Mutational analysis of a minibinder against a PqqD family chaperone

The site addressed here poses the problem of covering exposed β-strands on which nonpolar side chains lie next to acidic ones. A binder has to bury the former without stripping water from charged groups and leaving them unpaired. The target is a PqqD family peptide modification chaperone from an unclassified Sphingomonas, and the binder is a helical protein of 85 residues. Every structure and binding effect reported here comes from computation, not experiment.

Target sequence: MVLGPDSCISRNGDILHSAIGDETVMMSVAAGEFYDLDPVAGRIWQLLEVPGTVAQLRDRLCAEFEVDPATCEADVLLFLGELQALDLVRVVAS

Starting binder sequence: SIDVAEFLEKYEDVWDALGRPEPPESELSPEEKAERDRFRAEFRSARTVEELRAFVEEEERKGNPDIATYIWRAWAFVKVLEQLQ

Structure prediction before any mutation:
């Protein structure tokens, strides 16, 4: 499914995750895979503790980091698209 | 009911891929290689999550910078295994 600014995203609740230092480690038991998120990617994962739209995530990240909104939105869309392809997040109805 | 030894063996390749870069083998001193090999052997000998955690906590307390990457990776496995218990 193609993601846009209004897409509402939630975590796949079956994914194990933990913070280690300033990084986040995730594991999909179903896929048998581990994933390592750097601090910025880990922050996106933290914000998804509660489902949110791409636009909401963009706005929170722009407030926390010095990036322009269009670049931030593009990076969030790309990243969430990758997580969706791995079934780490899902699009939900708002 | 996860068998710790089986888990560590199954995910051995993932261990080496978890995202903290290591210096190439050719850049390690003999002492650094010995510490890496000792850490790996002791970590893989554990039979319970409690043994793994205790080992990693002790290594962290020693504070050897030559194995800091391996300590970080070991915590990843400890944290995941604790959630699977």
């Amino acid at each position: 499914m193609v993601l846009g600014p209004d897409s509402c995203i939630s975590r796949n609740g079956d994914i194990l995750h933990s913070a280690i230092g300033d990084e986040t480690v995730m594991m999909s038991v179903a896929a048998g895979e581990f994933y390592d998120l750097d601090p910025v990617a880990g922050r996106i994962w933290q914000l998804l503790e509660v489902p949110g739209t791409v636009a909401q995530l963009r706005d929170r990240l722009c407030a926390e980091f010095e990036v322009d909104p269009a670049t931030c939105e593009a990076d969030v869309l790309l990243f969430l698209g990758e997580l969706q392809a791995l079934d780490l997040v899902r699009v939900v109805a708002s | 009911s996860i068998d710790v030894a089986e888990f560590l063996e199954k995910y051995e390749d993932v261990w080496d891929a978890l995202g903290r870069p290591e210096p190439p083998e050719s850049e390690l001193s003999p002492e650094e290689k010995a510490e890496r090999d000792r850490f790996r052997a002791e970590f893989r000998s554990a039979r319970t999550v409690e043994e793994l955690r205790a080992f990693v906590e002790e290594e962290e307390r020693k504070g050897n910078p030559d194995i800091a990457t391996y300590i970080w990776r070991a915590w990843a496995f400890v944290k995941v295994l604790e959630q699977l218990q």

In the starting model, binder residues F7, Y11 and V14 of helix 1 and L18 of the following loop gather around target F34, while binder R20 forms a salt bridge with target E23. Helix 4 supplies the remaining contacts. Its W72, W75, A76 and K79 cover the region around target I20 and V25, its F77 and V80 meet target F34, and its Q83 and L84 rest against target L16. Each variant is built on and compared with the current lead, the best design so far, and all mutations are in the binder.

W72I gives a large decline in predicted affinity from the starting design. The helix 4 tryptophan spans target I20, E23, V25 and D36, whereas the isoleucine variant cannot be placed reliably on the target. A small branched side chain probably cannot cover the surface reached by the broad indole ring. W72 stays.

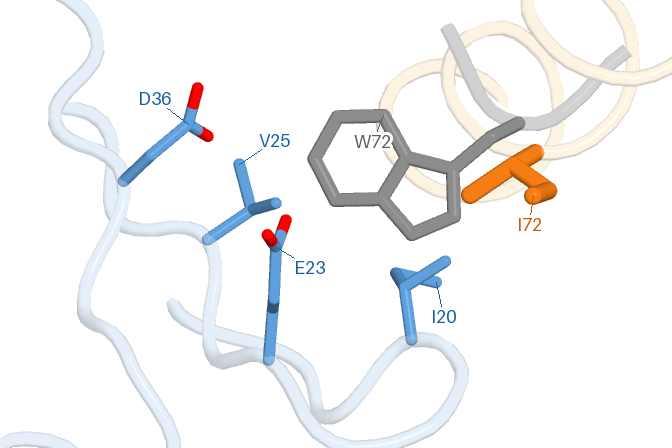
W72I is shown with target I20, E23, V25 and D36, with the old side chain in gray, the new one in orange and target residues in blue. The close-ups each come from a single predicted structure, whose polar contacts are dashed; a bond that most other predictions lack is treated as absent in the text.

Following D16S, the modelled complex is more stable. The aspartate in helix 1 has no persistent target contact, but the serine lies against target Y35. Binder L18 gains a backbone-to-backbone hydrogen bond with target D36 and a contact with target L86, and binder R20 now also meets D36. Removing a negative charge may let this segment approach the acidic strand more closely. The variant becomes the current lead.

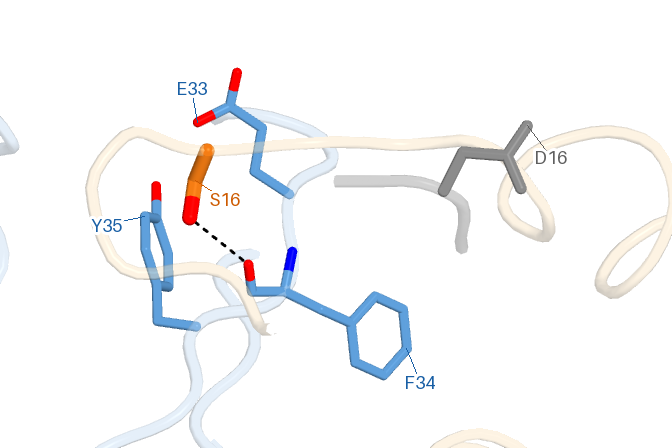
D16S is shown with target E33, F34 and Y35, with the old binder laid onto the new pose.

Our calculations indicate that W72I, made on this new lead, strongly disfavors complex formation. Here the tryptophan hydrogen-bonds to target E23 in addition to its earlier contacts, and its replacement again leaves the binding geometry uncertain. Isoleucine has no side-chain donor, which may compound the loss of surface. The mutation is dropped.

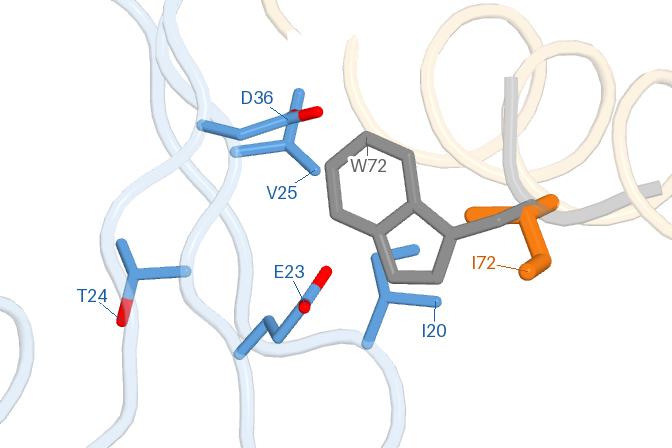
W72I is shown with target I20, E23, T24, V25 and D36.

The Y11K/L84M form of the binder is predicted to grip the target far less tightly. In the lead, Y11 of helix 1 covers target M27, G32 and F34, and L84 at the end of helix 4 touches target L16. The variant yields no dependable arrangement. Placing a lysine charge on a nonpolar patch is a plausible cause, but the two mutations are not separated, and neither is kept.

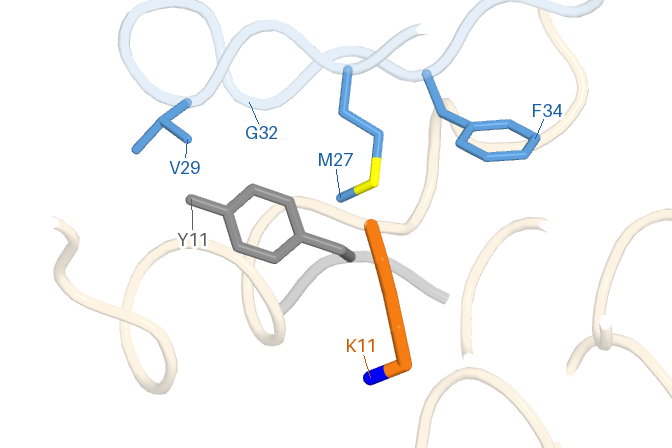
Y11K is shown with target M27, V29, G32 and F34.

In the presence of R20K/A68R, computed binding appears enhanced. Loop residue 20 gives up its salt bridges to target E23 and D36, and position 68 in helix 4 has no lasting target contact before or after. Binder V14 moves from target E33 to F34, binder L18 moves from target Y35 to F34, and binder S16 leaves Y35. Better burial of the phenyl ring may outweigh the lost ion pairs, although neither mutation can be credited alone. Both are carried forward.

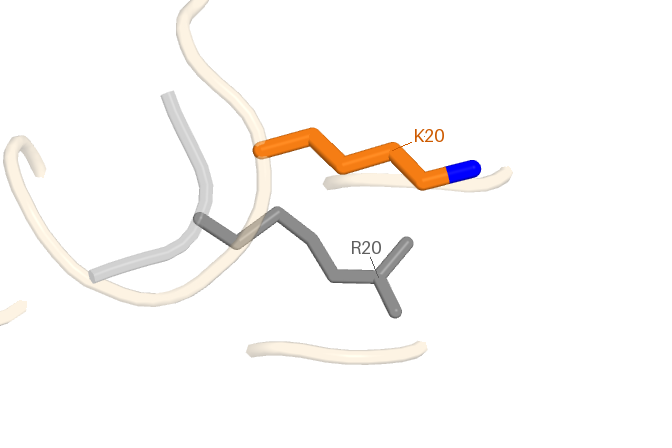
R20K is shown with the old binder laid onto the new pose and no target residue close enough to draw.

The predicted effect of V14D/V80Y is to weaken binding greatly. Both valines of the lead touch target F34, V14 from helix 1 and V80 from helix 4, and V80 also meets target M27. No reliable complex is obtained for the variant. The aspartate may be repelled by nearby target E33, and the tyrosine may be too large for the space that valine fills. Both are discarded.

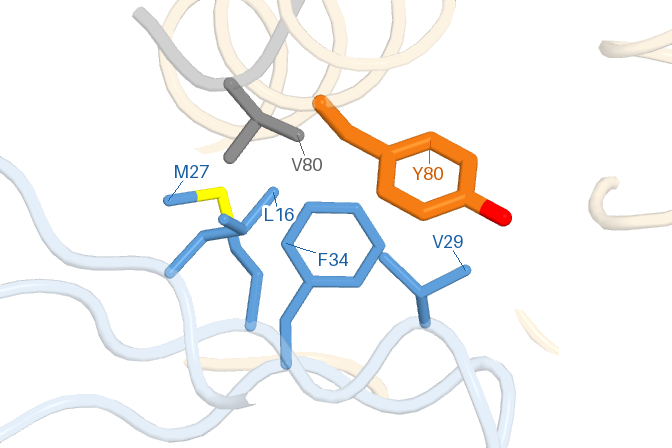
V80Y is shown with target L16, M27, V29 and F34.

For K79F, predicted affinity falls far below that of the current lead. The helix 4 lysine rests on target S18, and phenylalanine keeps that contact while also reaching target I20. However, binder W72 loses its hydrogen bond to target E23. That loss may contribute, and the added nonpolar contact evidently does not ensure a gain. K79 is retained.

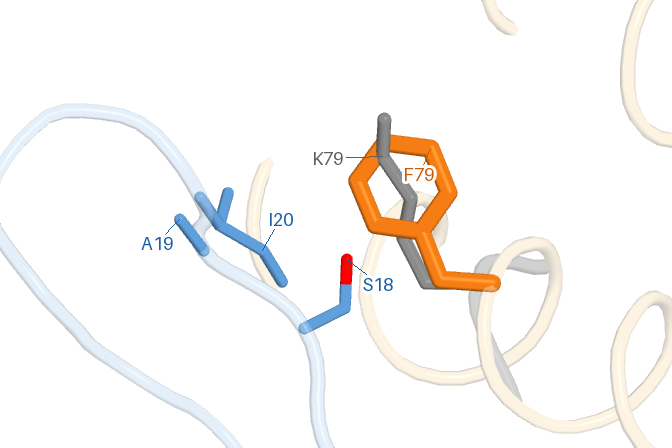
K79F is shown with target S18, A19 and I20.

Following K79Q/Q83T, the complex is expected to be much less stable. In helix 4 of the lead, K79 contacts target S18, while Q83 lies against target L16 and hydrogen-bonds to the backbone of target H17. The variant has no well-defined placement. Threonine may be too short to reach that backbone, although the change at position 79 could also matter. The lead is unchanged.

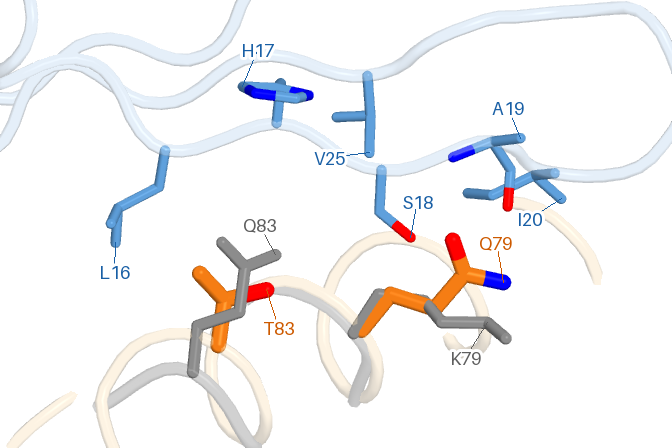
K79Q/Q83T is shown with target L16, H17, S18, A19, I20 and V25, with the variant laid onto the earlier design's pose.

Our calculations indicate that Q83H strongly disfavors association with the target. This mutation alone removes the glutamine that engages target L16 and the H17 backbone, and the bound geometry again becomes uncertain. Histidine can form hydrogen bonds, but its rigid ring probably cannot reproduce the reach and orientation of the glutamine amide. Q83 stays.

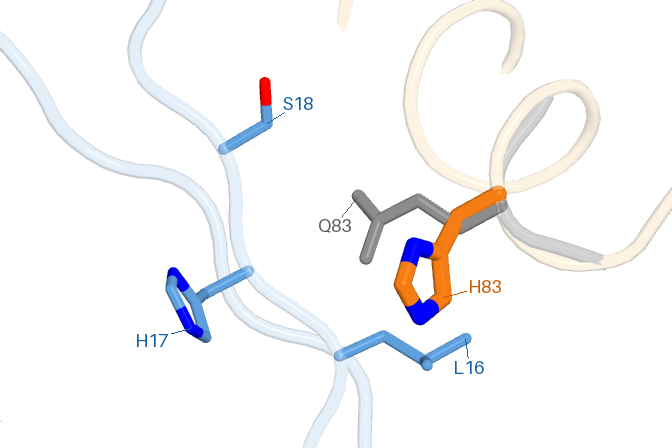
Q83H is shown with target L16, H17 and S18, with the variant laid onto the earlier design's pose.

The R73K form is predicted to hold the target more tightly. Neither side chain at this helix 4 position makes a steady contact with the target, but the backbone of binder G19 gains a hydrogen bond to target D36. The benefit therefore seems indirect, perhaps arising from a small adjustment of the loop. R73K joins the current lead.

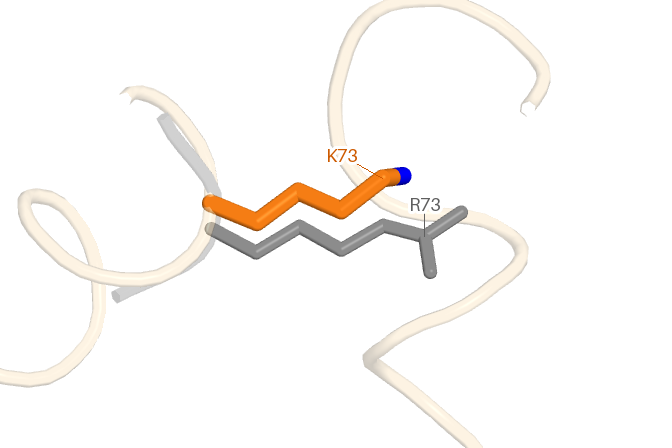
R73K is shown with no target residue close enough to draw.

With V14R/I67T present, modelled binding appears enhanced. Whereas the valine touches only target F34, the arginine keeps that contact and adds a hydrogen bond to the backbone of target G32 and a salt bridge with target E33. Its aliphatic stem and charged tip seem suited to adjoining aromatic and acidic residues. Position 67 in helix 4 remains outside the interface, but a contribution from it cannot be excluded. Both mutations are adopted.

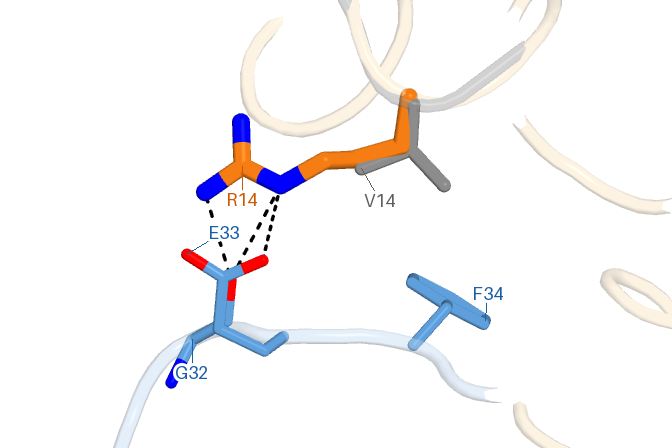
V14R is shown with target G32, E33 and F34.

What T69D/W72I does to predicted binding is weaken it sharply. Position 69 in helix 4 has no sustained target contact in either form. Isoleucine 72 only grazes target I20 and E23, without the tryptophan's hydrogen bond to E23 or its contact with target D36. Elsewhere, binder R14 gains contact with target E33 and a backbone hydrogen bond to target F34, and binder W15 reaches target V25, but R14 and L18 no longer pack against F34. The result resembles those of W72I alone, and the pair is rejected.

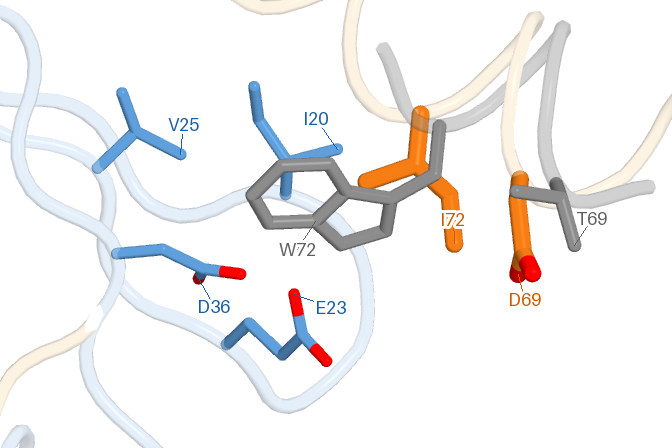
T69D/W72I is shown with target I20, E23, V25 and D36.

Y70E/K79F brings a decline in computed affinity from the current lead. Position 70 in helix 4 stays off the target, and F79 again adds target I20 to the S18 contact. Binder R14 and W15 gain the same contacts as in the preceding variant, while binder Y11, R14 and L18 all lose their packing against target F34. Uncovering that ring may explain the decline, though it cannot be assigned to either mutation. Neither is kept.

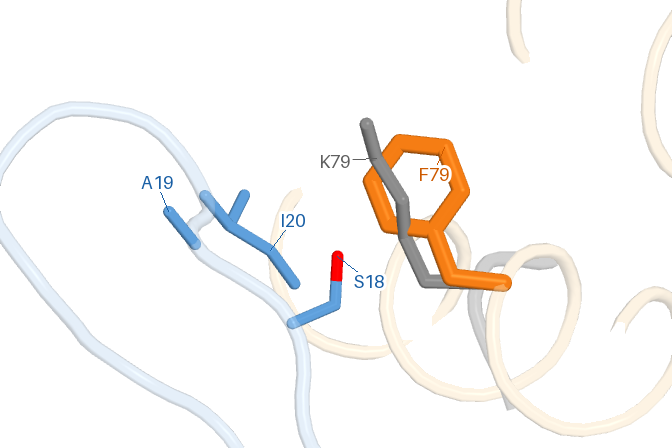
K79F is shown with target S18, A19 and I20.

Following A17K/K79F, the modelled complex is about as stable as before. Alanine 17 in helix 1 only brushes target D36, and lysine makes similarly marginal contact with target E33 and D36. F79 once more touches target S18 and I20. The earlier penalty of K79F is not seen here, which could reflect compensation by K17 or the intervening changes to the lead. The variant is not adopted.

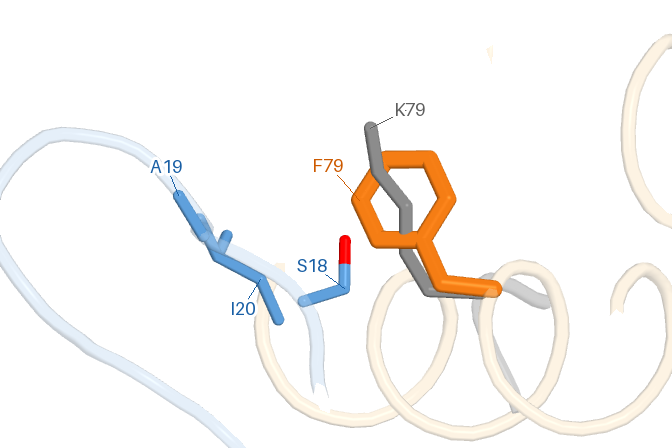
K79F is shown beside target S18, A19 and I20.

Our calculations indicate that P30E is roughly neutral toward complex formation. This helix 2 position has no persistent target contact as either proline or glutamate, which is consistent with its tolerating such a different side chain. The lead keeps P30.

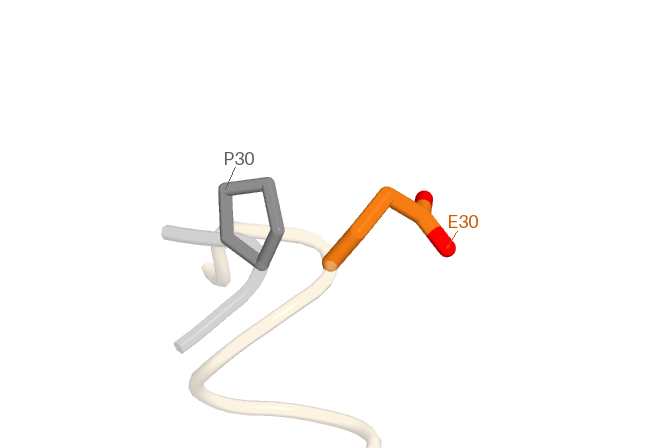
P30E is shown with no target residue near enough to draw.

The A17V form is expected to grip the target less tightly. The alanine's faint contact with target D36 disappears, and valine makes no steady replacement. So small a change in contacts hardly explains the result, although a β-branched residue may sit poorly at the end of helix 1. The mutation is dropped.

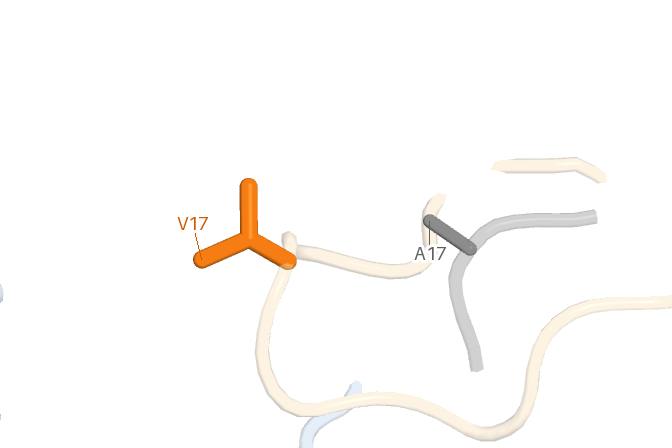
A17V is shown with the old binder laid onto the new pose and no target residue near enough to draw.

In the presence of W72I alone, computed binding of the current lead appears greatly diminished. The isoleucine barely reaches target I20 and E23, and the tryptophan's E23 hydrogen bond and D36 contact are absent. Binder Y11, R14 and L18 also stop packing against target F34. Binder W15 now touches that residue, and R14 gains a backbone hydrogen bond to it and a contact with target E33, but these do not compensate. W72 may thus help to position the whole binder, and it is retained.

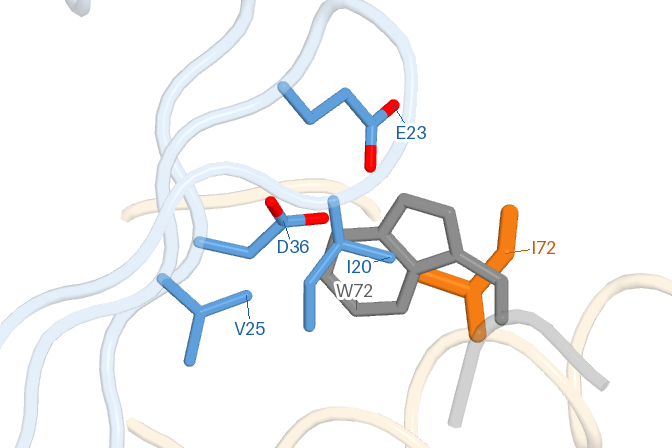
W72I is shown beside target I20, E23, V25 and D36.

The effect of A17N is to leave predicted binding essentially as it is. Asparagine, like alanine, only skims target D36, so its amide seems to find no useful partner at this edge of the interface. The current lead stands.

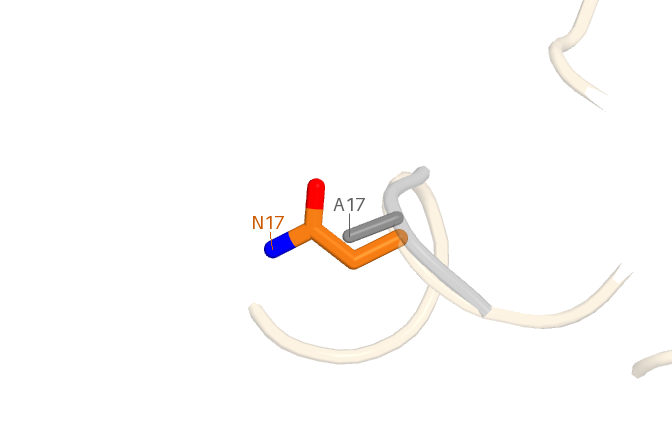
A17N is shown with no target residue close enough to draw.

R14Y/A17K gives an improvement in predicted affinity over the current lead. Tyrosine 14 lies against target E33 and F34, without the arginine's salt bridge to E33 or hydrogen bond to target G32. K17 has no steady target contact, and binder K79 now reaches target I20. Broad aromatic packing may substitute for the polar interactions, and the lysine may preserve positive charge near the acidic strand, but their shares are not resolved. Both mutations are kept.

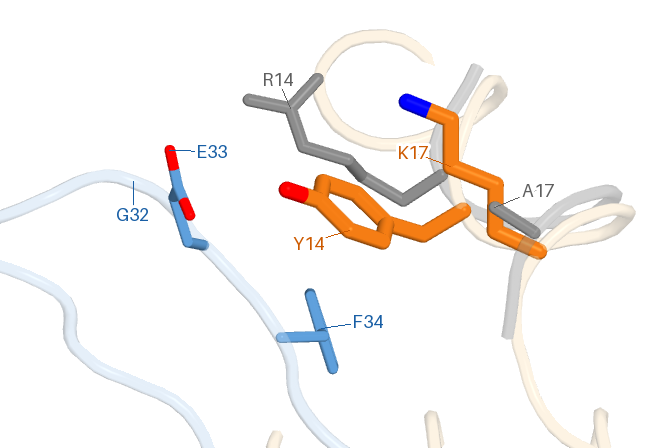
R14Y/A17K is shown with target G32, E33 and F34.

This variant is the best design overall. It differs from the start by V14Y/D16S/A17K/R20K/I67T/A68R/R73K, is predicted to bind far better, and has a confidently modelled interface.

Final binder sequence: SIDVAEFLEKYEDYWSKLGKPEPPESELSPEEKAERDRFRAEFRSARTVEELRAFVEEEERKGNPDTRTYIWKAWAFVKVLEQLQ

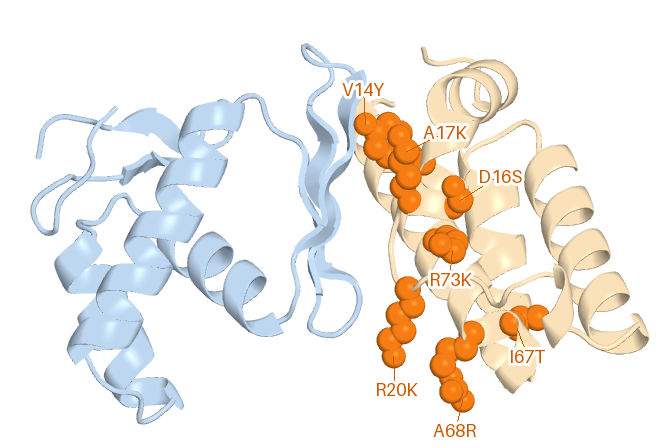
The whole final complex is shown with the target in pale blue, the binder in pale orange and the side chains that differ from the start as orange spheres.

The predictions favor a binder whose helix 4 is anchored by tryptophan at position 72, covering target I20, E23 and D36 and hydrogen-bonding to E23, and by glutamine at position 83, reaching the backbone of target H17. Between them, binder W75 and A76 cover target I20 and V25, and no tested variant at position 79 improves on lysine. The predictions also favor enclosing target F34 and neighboring M27 with aromatic and aliphatic side chains, supplied by binder F7, Y11, Y14, L18, F77 and V80. Position 14 accommodates a large residue, arginine or tyrosine, that engages both target E33 and F34. Nearby, serine is preferred to aspartate at binder position 16, and the backbone of binder G19 pairs with target D36, while salt bridges from position 20 appear dispensable.

The changes most clearly disfavored are isoleucine at binder position 72 and histidine at 83, with a smaller penalty for valine at 17 and a context-dependent one for phenylalanine at 79. Lysine at 11, aspartate at 14 and a bulky ring at 80 also seem best avoided, although the evidence for each comes only from paired mutations.